Single changes to a minibinder against a phage protein

The target is a phage protein with this sequence: MEFKGTEGKWEIMMDGDEIKIIQADSLENGAGWRSYIAICEEVQCIEDANLIAAAPDLLEALQLLLKQSKNRTTTTYPEWYGAVNKGLAAIRKALGDK

The starting binder has this sequence: SNHRVVVTFKITTKSPKAKRYIEKAAERFKERIEKKGITDSPEIQKLARKEIKRLVKYWKDKGVKVFIEYVYKYKPQ

Co-folded model of the target and the binder:
């Protein structure tokens, strides 16, 4: 199954008091302008924003862990630990932890 | 990609004339993208950057300060 929404990672953009979720690295600034790809706007608190911004990471990690679980006879140790580490990183991002 | 791109220009200016001009240009830009069936995000970003740079320069040359935010979102079809 492949995610059909906005590709890539997401990140938080603070716009004054407004919290937005944008495609990672999509913010461009210039003289008299800026542009970005918005996922959602007016997020109510930073905790919700952290979880939303981590959604692609969480999905990717979950898909990989499930794939490795189904293919136990062909999954190498580096592949398995890679999937676990990706899950841990996604959870840290979701919880606002560095 | 199977997405329709929704484009929004957010315009900050003290000139009502500049605001109306840029709003009309934004609507024409959206119509061009839809008519041509362009759904590729990097291509739309490139075209939008070109359009907003043109609009900022046009009004800067007239001595009118404008700030344009180009925001786009993917919508599933």

All structures and effects on binding described here are computed predictions, not laboratory measurements.

1. Does Glu69Phe, in the binder's second strand, improve binding to the target? Result: No, it is predicted to make binding worse. An acidic side chain gives way to an aromatic ring, but neither version can be placed reliably on the target, so no contact explains the loss. The starting design remains the incumbent, the best design so far and the one from which the next mutant is made.

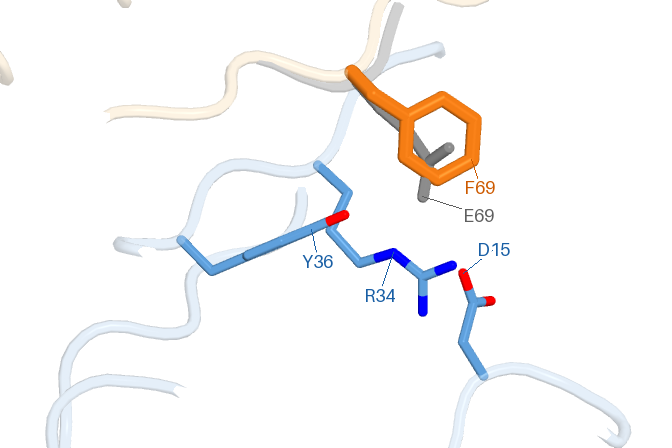
Glu69Phe, with the old side chain in gray, the new one in orange, and target Asp15, Arg34 and Tyr36 in blue. Dashes in these pictures mark polar contacts in a single prediction; some don't hold up in repeat predictions, and the text doesn't count them.

2. What happens to binding if we go with Phe67Ser, on the same strand? Result: Predicted binding gets weaker. Serine replaces a broad nonpolar ring with a small hydroxyl-bearing group. The lost surface may matter, though the binder's placement is uncertain both before and after. We keep Phe67.

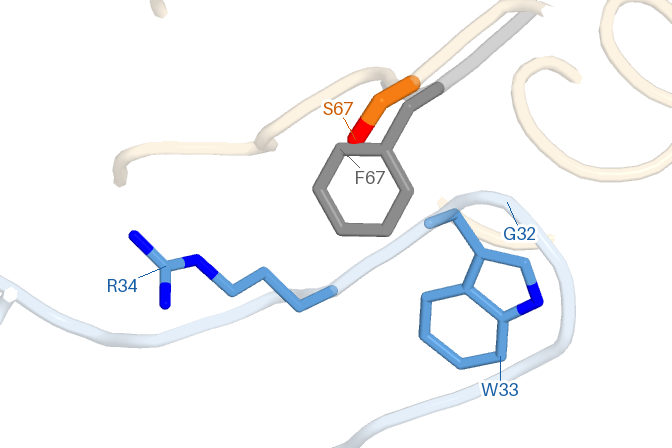
Phe67Ser, shown with target Gly32, Trp33 and Arg34.

3. After Phe67Glu, does the binder bind the target more or less avidly? Result: Less avidly, the prediction suggests. Glutamate reaches farther than serine and carries a negative charge, yet it is no substitute for the ring either. There is still no dependable interface to inspect, and the incumbent stays.

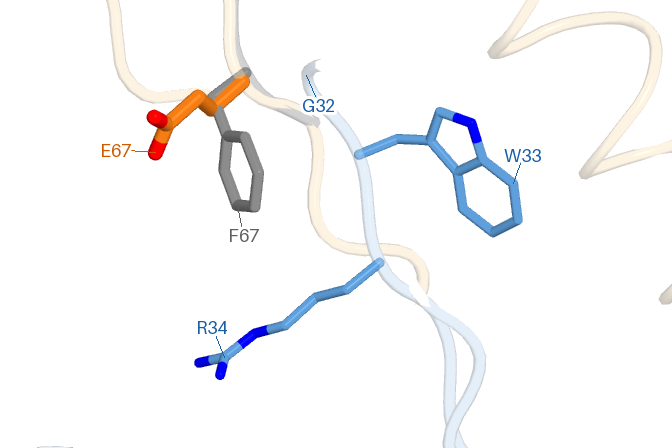
Phe67Glu, shown with target Gly32, Trp33 and Arg34.

4. Would Tyr72Asp, farther along the second strand, hurt how this binder sticks to the target? Result: No, the prediction shows no real effect. Trading a large aromatic for a short acid is chemically drastic, but a tie between two designs with no settled binding mode says little about the position. We keep Tyr72.

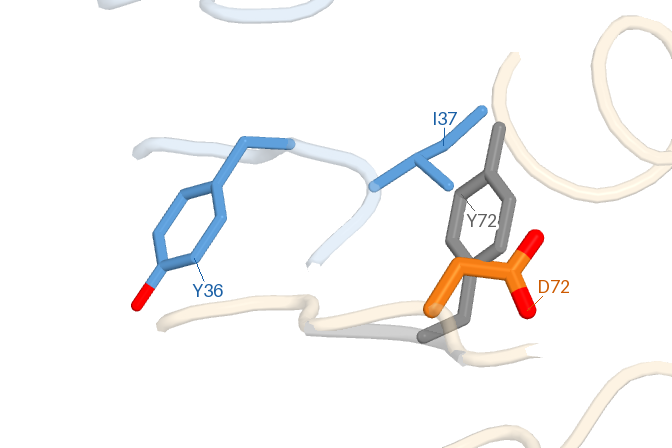
Tyr72Asp, with target Tyr36 and Ile37 in view.

5. Does Phe67His confer improved recognition of the target? Result: No, predicted recognition worsens. Histidine retains a flat ring but is smaller and more polar. Since serine, glutamate and histidine all fall short, we can infer that this position prefers a hydrophobic side chain, although no reliable contacts confirm it. Phe67 stays.

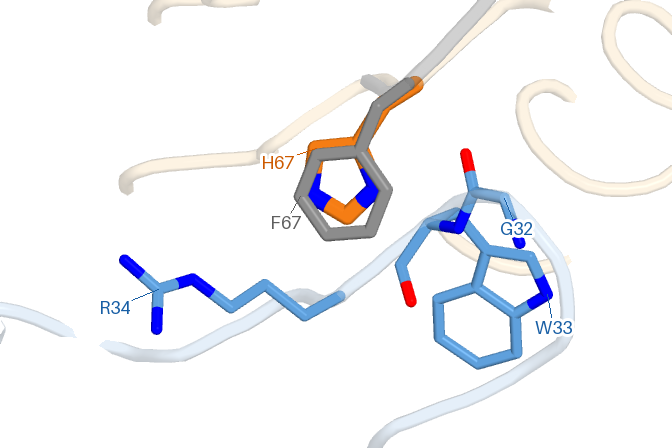
Phe67His, with target Gly32, Trp33 and Arg34 in view.

6. Does Val71Tyr, also in the second strand, improve binding to the target? Result: No, it makes modelled binding worse. Valine's compact, branched side chain generally suits a strand, and tyrosine needs more room. With neither design convincingly docked, however, the cause remains open. We keep Val71.

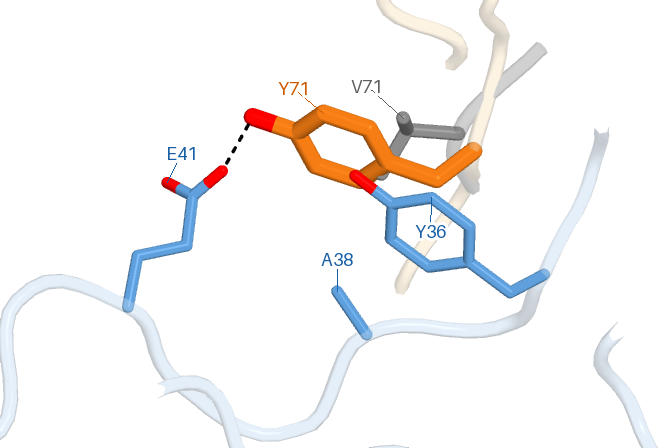
Val71Tyr, alongside target Tyr36, Ala38 and Glu41.

7. What happens to binding if we go with Gln45Tyr, in the binder's second helix? Result: Nothing really; predicted binding is roughly unchanged. An aromatic ring in place of the amide leaves the binder's position on the target as uncertain as before, and the change is not carried forward.

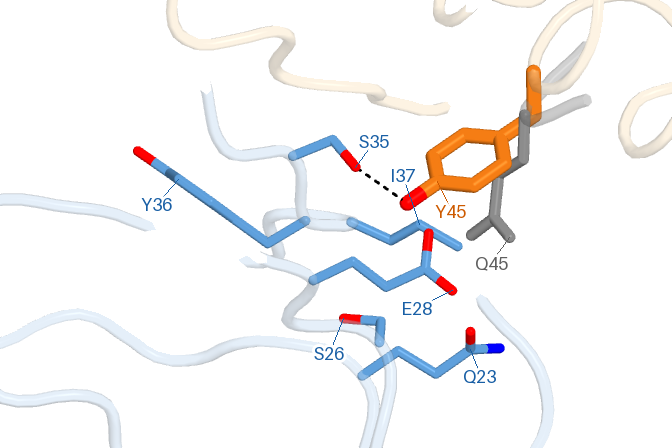
Gln45Tyr, alongside target Gln23, Ser26, Glu28, Ser35, Tyr36 and Ile37.

8. After Val56Arg, in the same helix, does the binder bind more or less avidly? Result: Apparently neither; computed binding looks unchanged. Arginine offers reach and positive charge where valine offers a small nonpolar surface, but neither yields a well-defined complex. The starting design is still the incumbent.

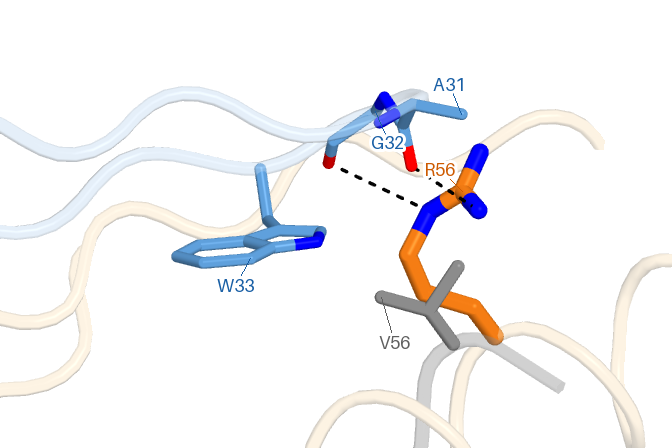
Val56Arg, shown with target Ala31, Gly32 and Trp33.

9. Would Tyr74Leu, toward the end of the second strand, hurt how this binder sticks to the target? Result: No, it is actually predicted to help a great deal. The binder goes from an uncertain placement to a well-defined one, with Leu74 resting against target Ile37. Two aliphatic side chains make a natural hydrophobic pair, and leucine plausibly fits where the longer, rigid tyrosine does not. This mutant becomes the incumbent.

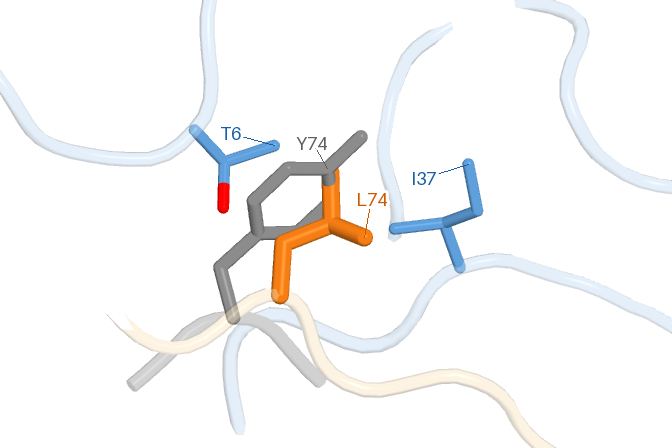
Tyr74Leu, shown with target Thr6 and Ile37.

10. Does Glu69Tyr confer improved recognition of the target? Result: No, predicted recognition worsens sharply. In the incumbent, Glu69 lies against target Arg34 and forms a salt bridge with it, despite the nearby negative charge of target Asp15. With tyrosine, the binder no longer has a reliable placement. The attraction to the arginine probably outweighs the repulsion, a reading consistent with the earlier loss from Glu69Phe. We keep Glu69.

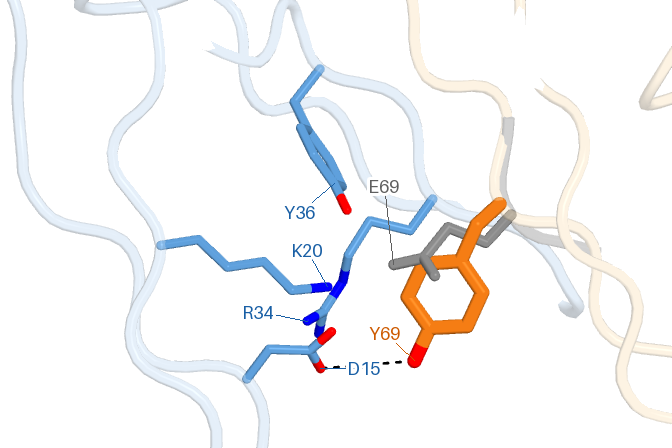
Glu69Tyr, with target Asp15, Lys20, Arg34 and Tyr36 in view.

11. Does Tyr70Leu, at the next position along the strand, improve binding to the target? Result: Yes, predicted binding improves greatly. Both residues make backbone hydrogen bonds to the backbone of target Arg34 and Tyr36, as paired strands do, and both lean against target Ser35. The contacts therefore do not explain the gain; perhaps the smaller leucine is easier to accommodate beside the paired strands. This mutant, carrying Leu70 and Leu74, becomes the incumbent.

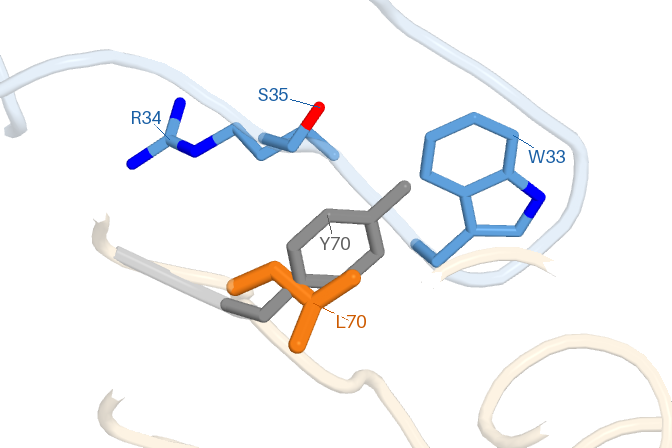
Tyr70Leu, with target Trp33, Arg34 and Ser35 in view.

12. What happens to binding if we go with Lys73Phe, also on the second strand? Result: Very little; modelled binding is about the same. Lysine only grazes target Ala38, whereas phenylalanine settles against it. Alanine offers little surface to bury, which may be why the closer contact brings no clear benefit. Lys73 stays.

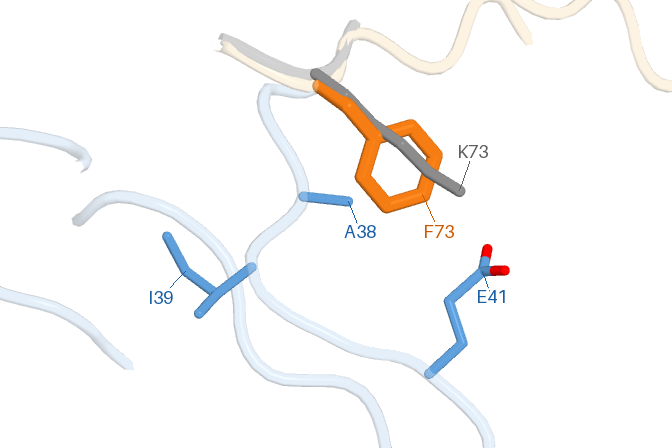
Lys73Phe, alongside target Ala38, Ile39 and Glu41.

13. After Lys53Glu, in the second helix, does the binder bind more or less avidly? Result: Neither, it seems; predicted binding holds steady. Both side chains lie against target Trp33. Tolerance of a charge reversal suggests that the contact relies on their hydrocarbon stems more than their charged tips. The incumbent stands.

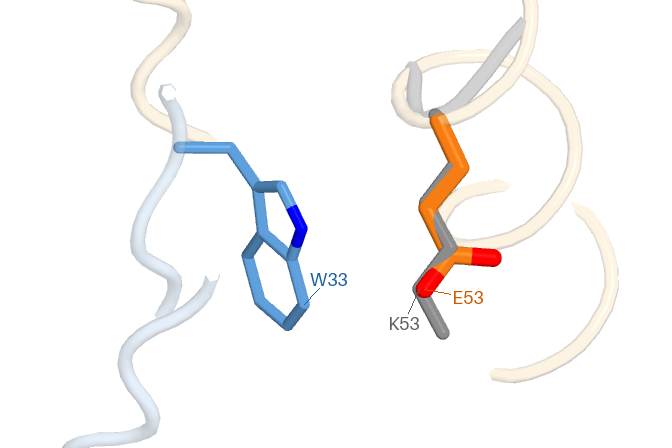
Lys53Glu, alongside target Trp33.

14. Would Leu74Trp hurt how this binder sticks to the target? Result: Yes, it is predicted to hurt. Tryptophan meets target Thr6 and gives up leucine's contact with target Ile37. Elsewhere, binder Lys73 gains contact with target Ala38, while binder His3 loses its hydrogen bond to the backbone of target Gly5. With both tyrosine and tryptophan trailing leucine, a bulky aromatic seems a poor fit here. We keep Leu74.

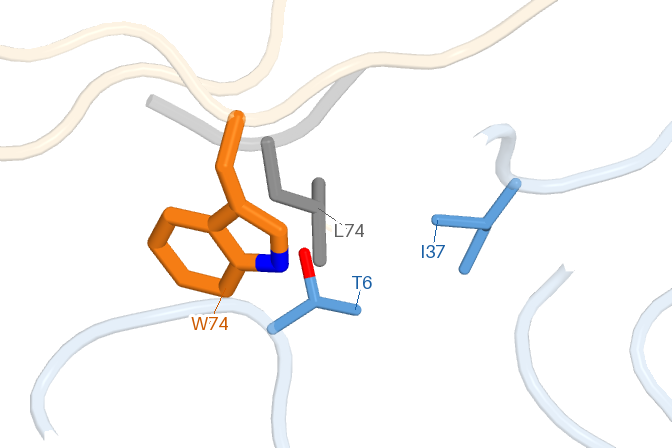
Leu74Trp, shown with target Thr6 and Ile37.

15. Does Arg49Leu, in the second helix, confer improved recognition of the target? Result: No; predicted recognition is essentially unaffected. Leucine preserves the contact with target Trp33 but loses arginine's packing and salt bridge with target Glu28. Meanwhile, binder Glu69 gains a salt bridge to target Lys20 and a hydrogen bond to target Tyr36. These gains may offset the loss, or the original bridge may contribute little. Arg49 stays.

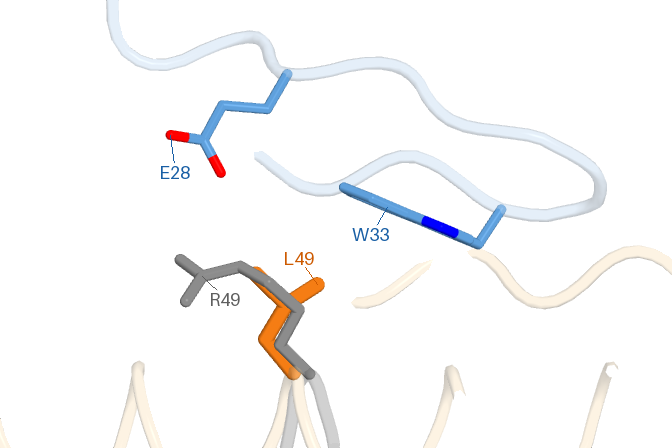
Arg49Leu, shown with target Glu28 and Trp33.

16. Does Leu70Lys improve binding to the target? Result: No, it makes predicted binding far worse. Lysine keeps the backbone hydrogen bonds to target Arg34 and Tyr36, still touches target Ser35, and even reaches target Trp33. No lost contact accounts for the drop. One plausible cause is the cost of drawing a charged group out of water without an acidic partner. We keep Leu70.

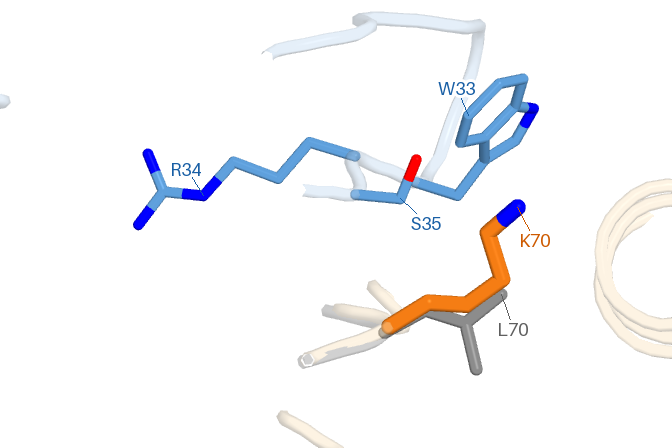
Leu70Lys, with target Trp33, Arg34 and Ser35 in view.

17. What happens to binding if we go with Arg32Lys, in the binder's first helix? Result: Nothing much; computed binding is roughly unchanged. Neither side chain makes a lasting contact with the target, and the positive charge is preserved, so the interface presumably has little to respond to. The incumbent stays.

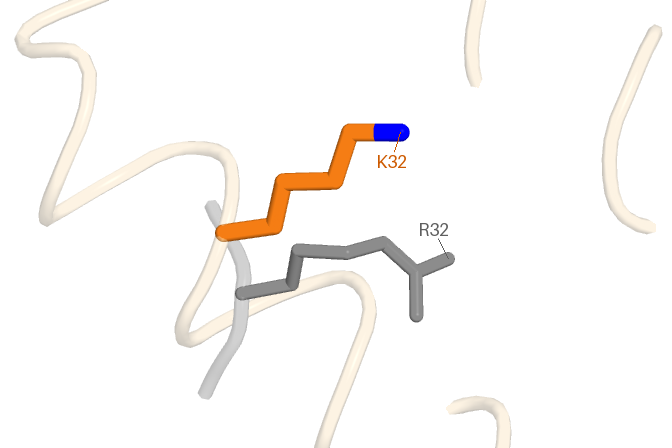
Arg32Lys on the binder, with no target residue near enough to draw.

18. After Lys53Trp, does the binder bind more or less avidly? Result: Apparently neither; predicted binding looks unchanged. The new ring sits against target Trp33, as lysine does. Basic, acidic and aromatic residues all make this contact and fare alike, which suggests a permissive position where extra bulk earns nothing. We keep Lys53.

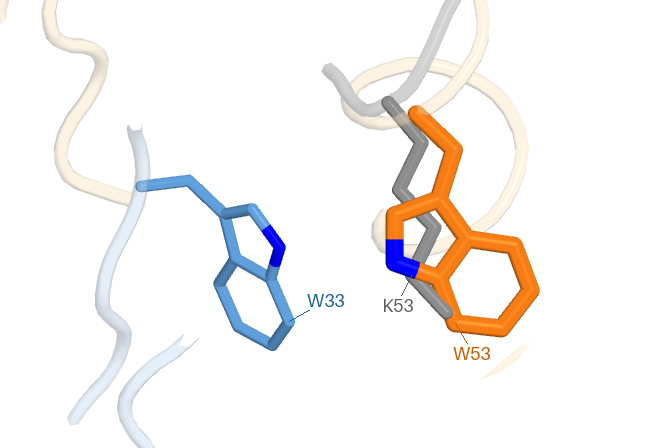
Lys53Trp, shown with target Trp33.

19. Would Lys10Tyr, in the binder's first strand, hurt how it sticks to the target? Result: No, no real effect is expected. Lys10 forms a salt bridge with target Glu41 but also sits near the positive charge of target Lys20. Tyrosine has no persistent target contact, while binder Glu69 gains a hydrogen bond to target Tyr36. Removing an attraction and a repulsion together may leave the balance even. The change is not carried forward.

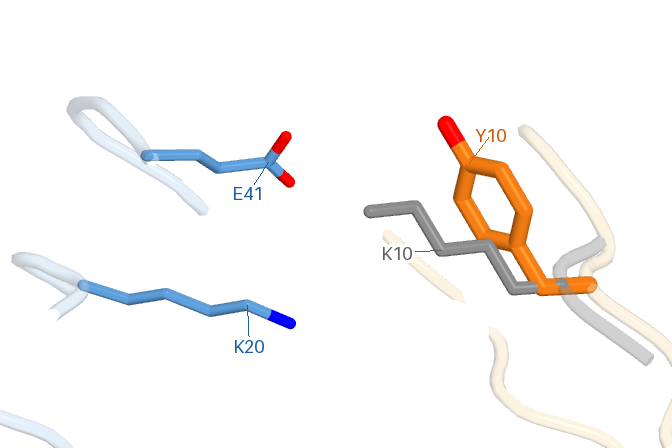
Lys10Tyr, alongside target Lys20 and Glu41.

The best design overall comes from mutant 11. It carries Tyr70Leu and Tyr74Leu, has a confidently modelled interface, and is predicted to bind far better than the starting design.

Its sequence is: SNHRVVVTFKITTKSPKAKRYIEKAAERFKERIEKKGITDSPEIQKLARKEIKRLVKYWKDKGVKVFIELVYKLKPQ

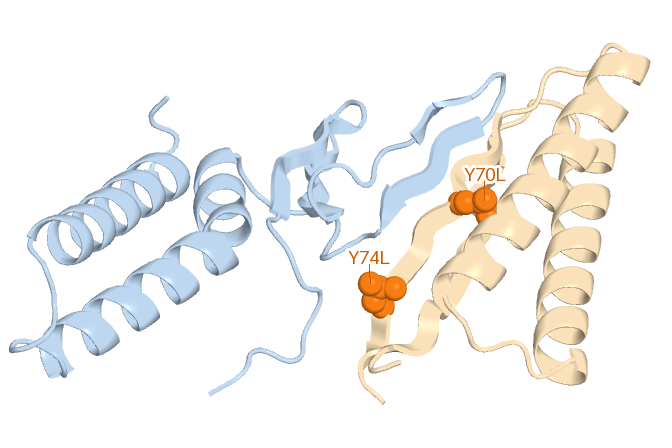
The whole final complex, with the target in pale blue, the binder in pale orange, and the changed side chains, Leu70 and Leu74, as orange spheres.

What, then, does this target want from a binder? The predictions favor a strand that pairs with the target's own. Binder Ile68, Leu70 and Tyr72 form a ladder of backbone hydrogen bonds with target Gly32, Arg34, Tyr36 and Ala38. Along that strand, the large gains come from medium-sized aliphatic side chains: leucine at 70 against target Ser35, and leucine at 74 against target Ile37. Binder position 69 favors glutamate, which pairs with target Arg34. Phe67 covers target Gly32 through Arg34 and Val71 meets target Tyr36, suggesting a hydrophobic ring at the first site and a compact side chain at the second, though both were varied only while the binder's placement was uncertain.

Around the strand, binder Arg49, Ile52 and Lys53 gather against target Trp33, binder Val56 touches target Gly32, and binder His3 hydrogen-bonds to the backbone of target Lys4 and Gly5. Binder positions 10, 32, 49, 53 and 73 accept the changes tried without clear predicted gain or loss. The ties at 45, 56 and 72 come from designs without a defined interface, so they do not establish the same freedom.

The predictions argue against tyrosine or lysine at binder position 70, bulky aromatics at 74, aromatics in place of Glu69, polar replacements for Phe67, and tyrosine at 71. They also caution against judging a change by added contacts alone: phenylalanine at 73 and lysine at 70 each touch more of the target, and neither improves predicted binding.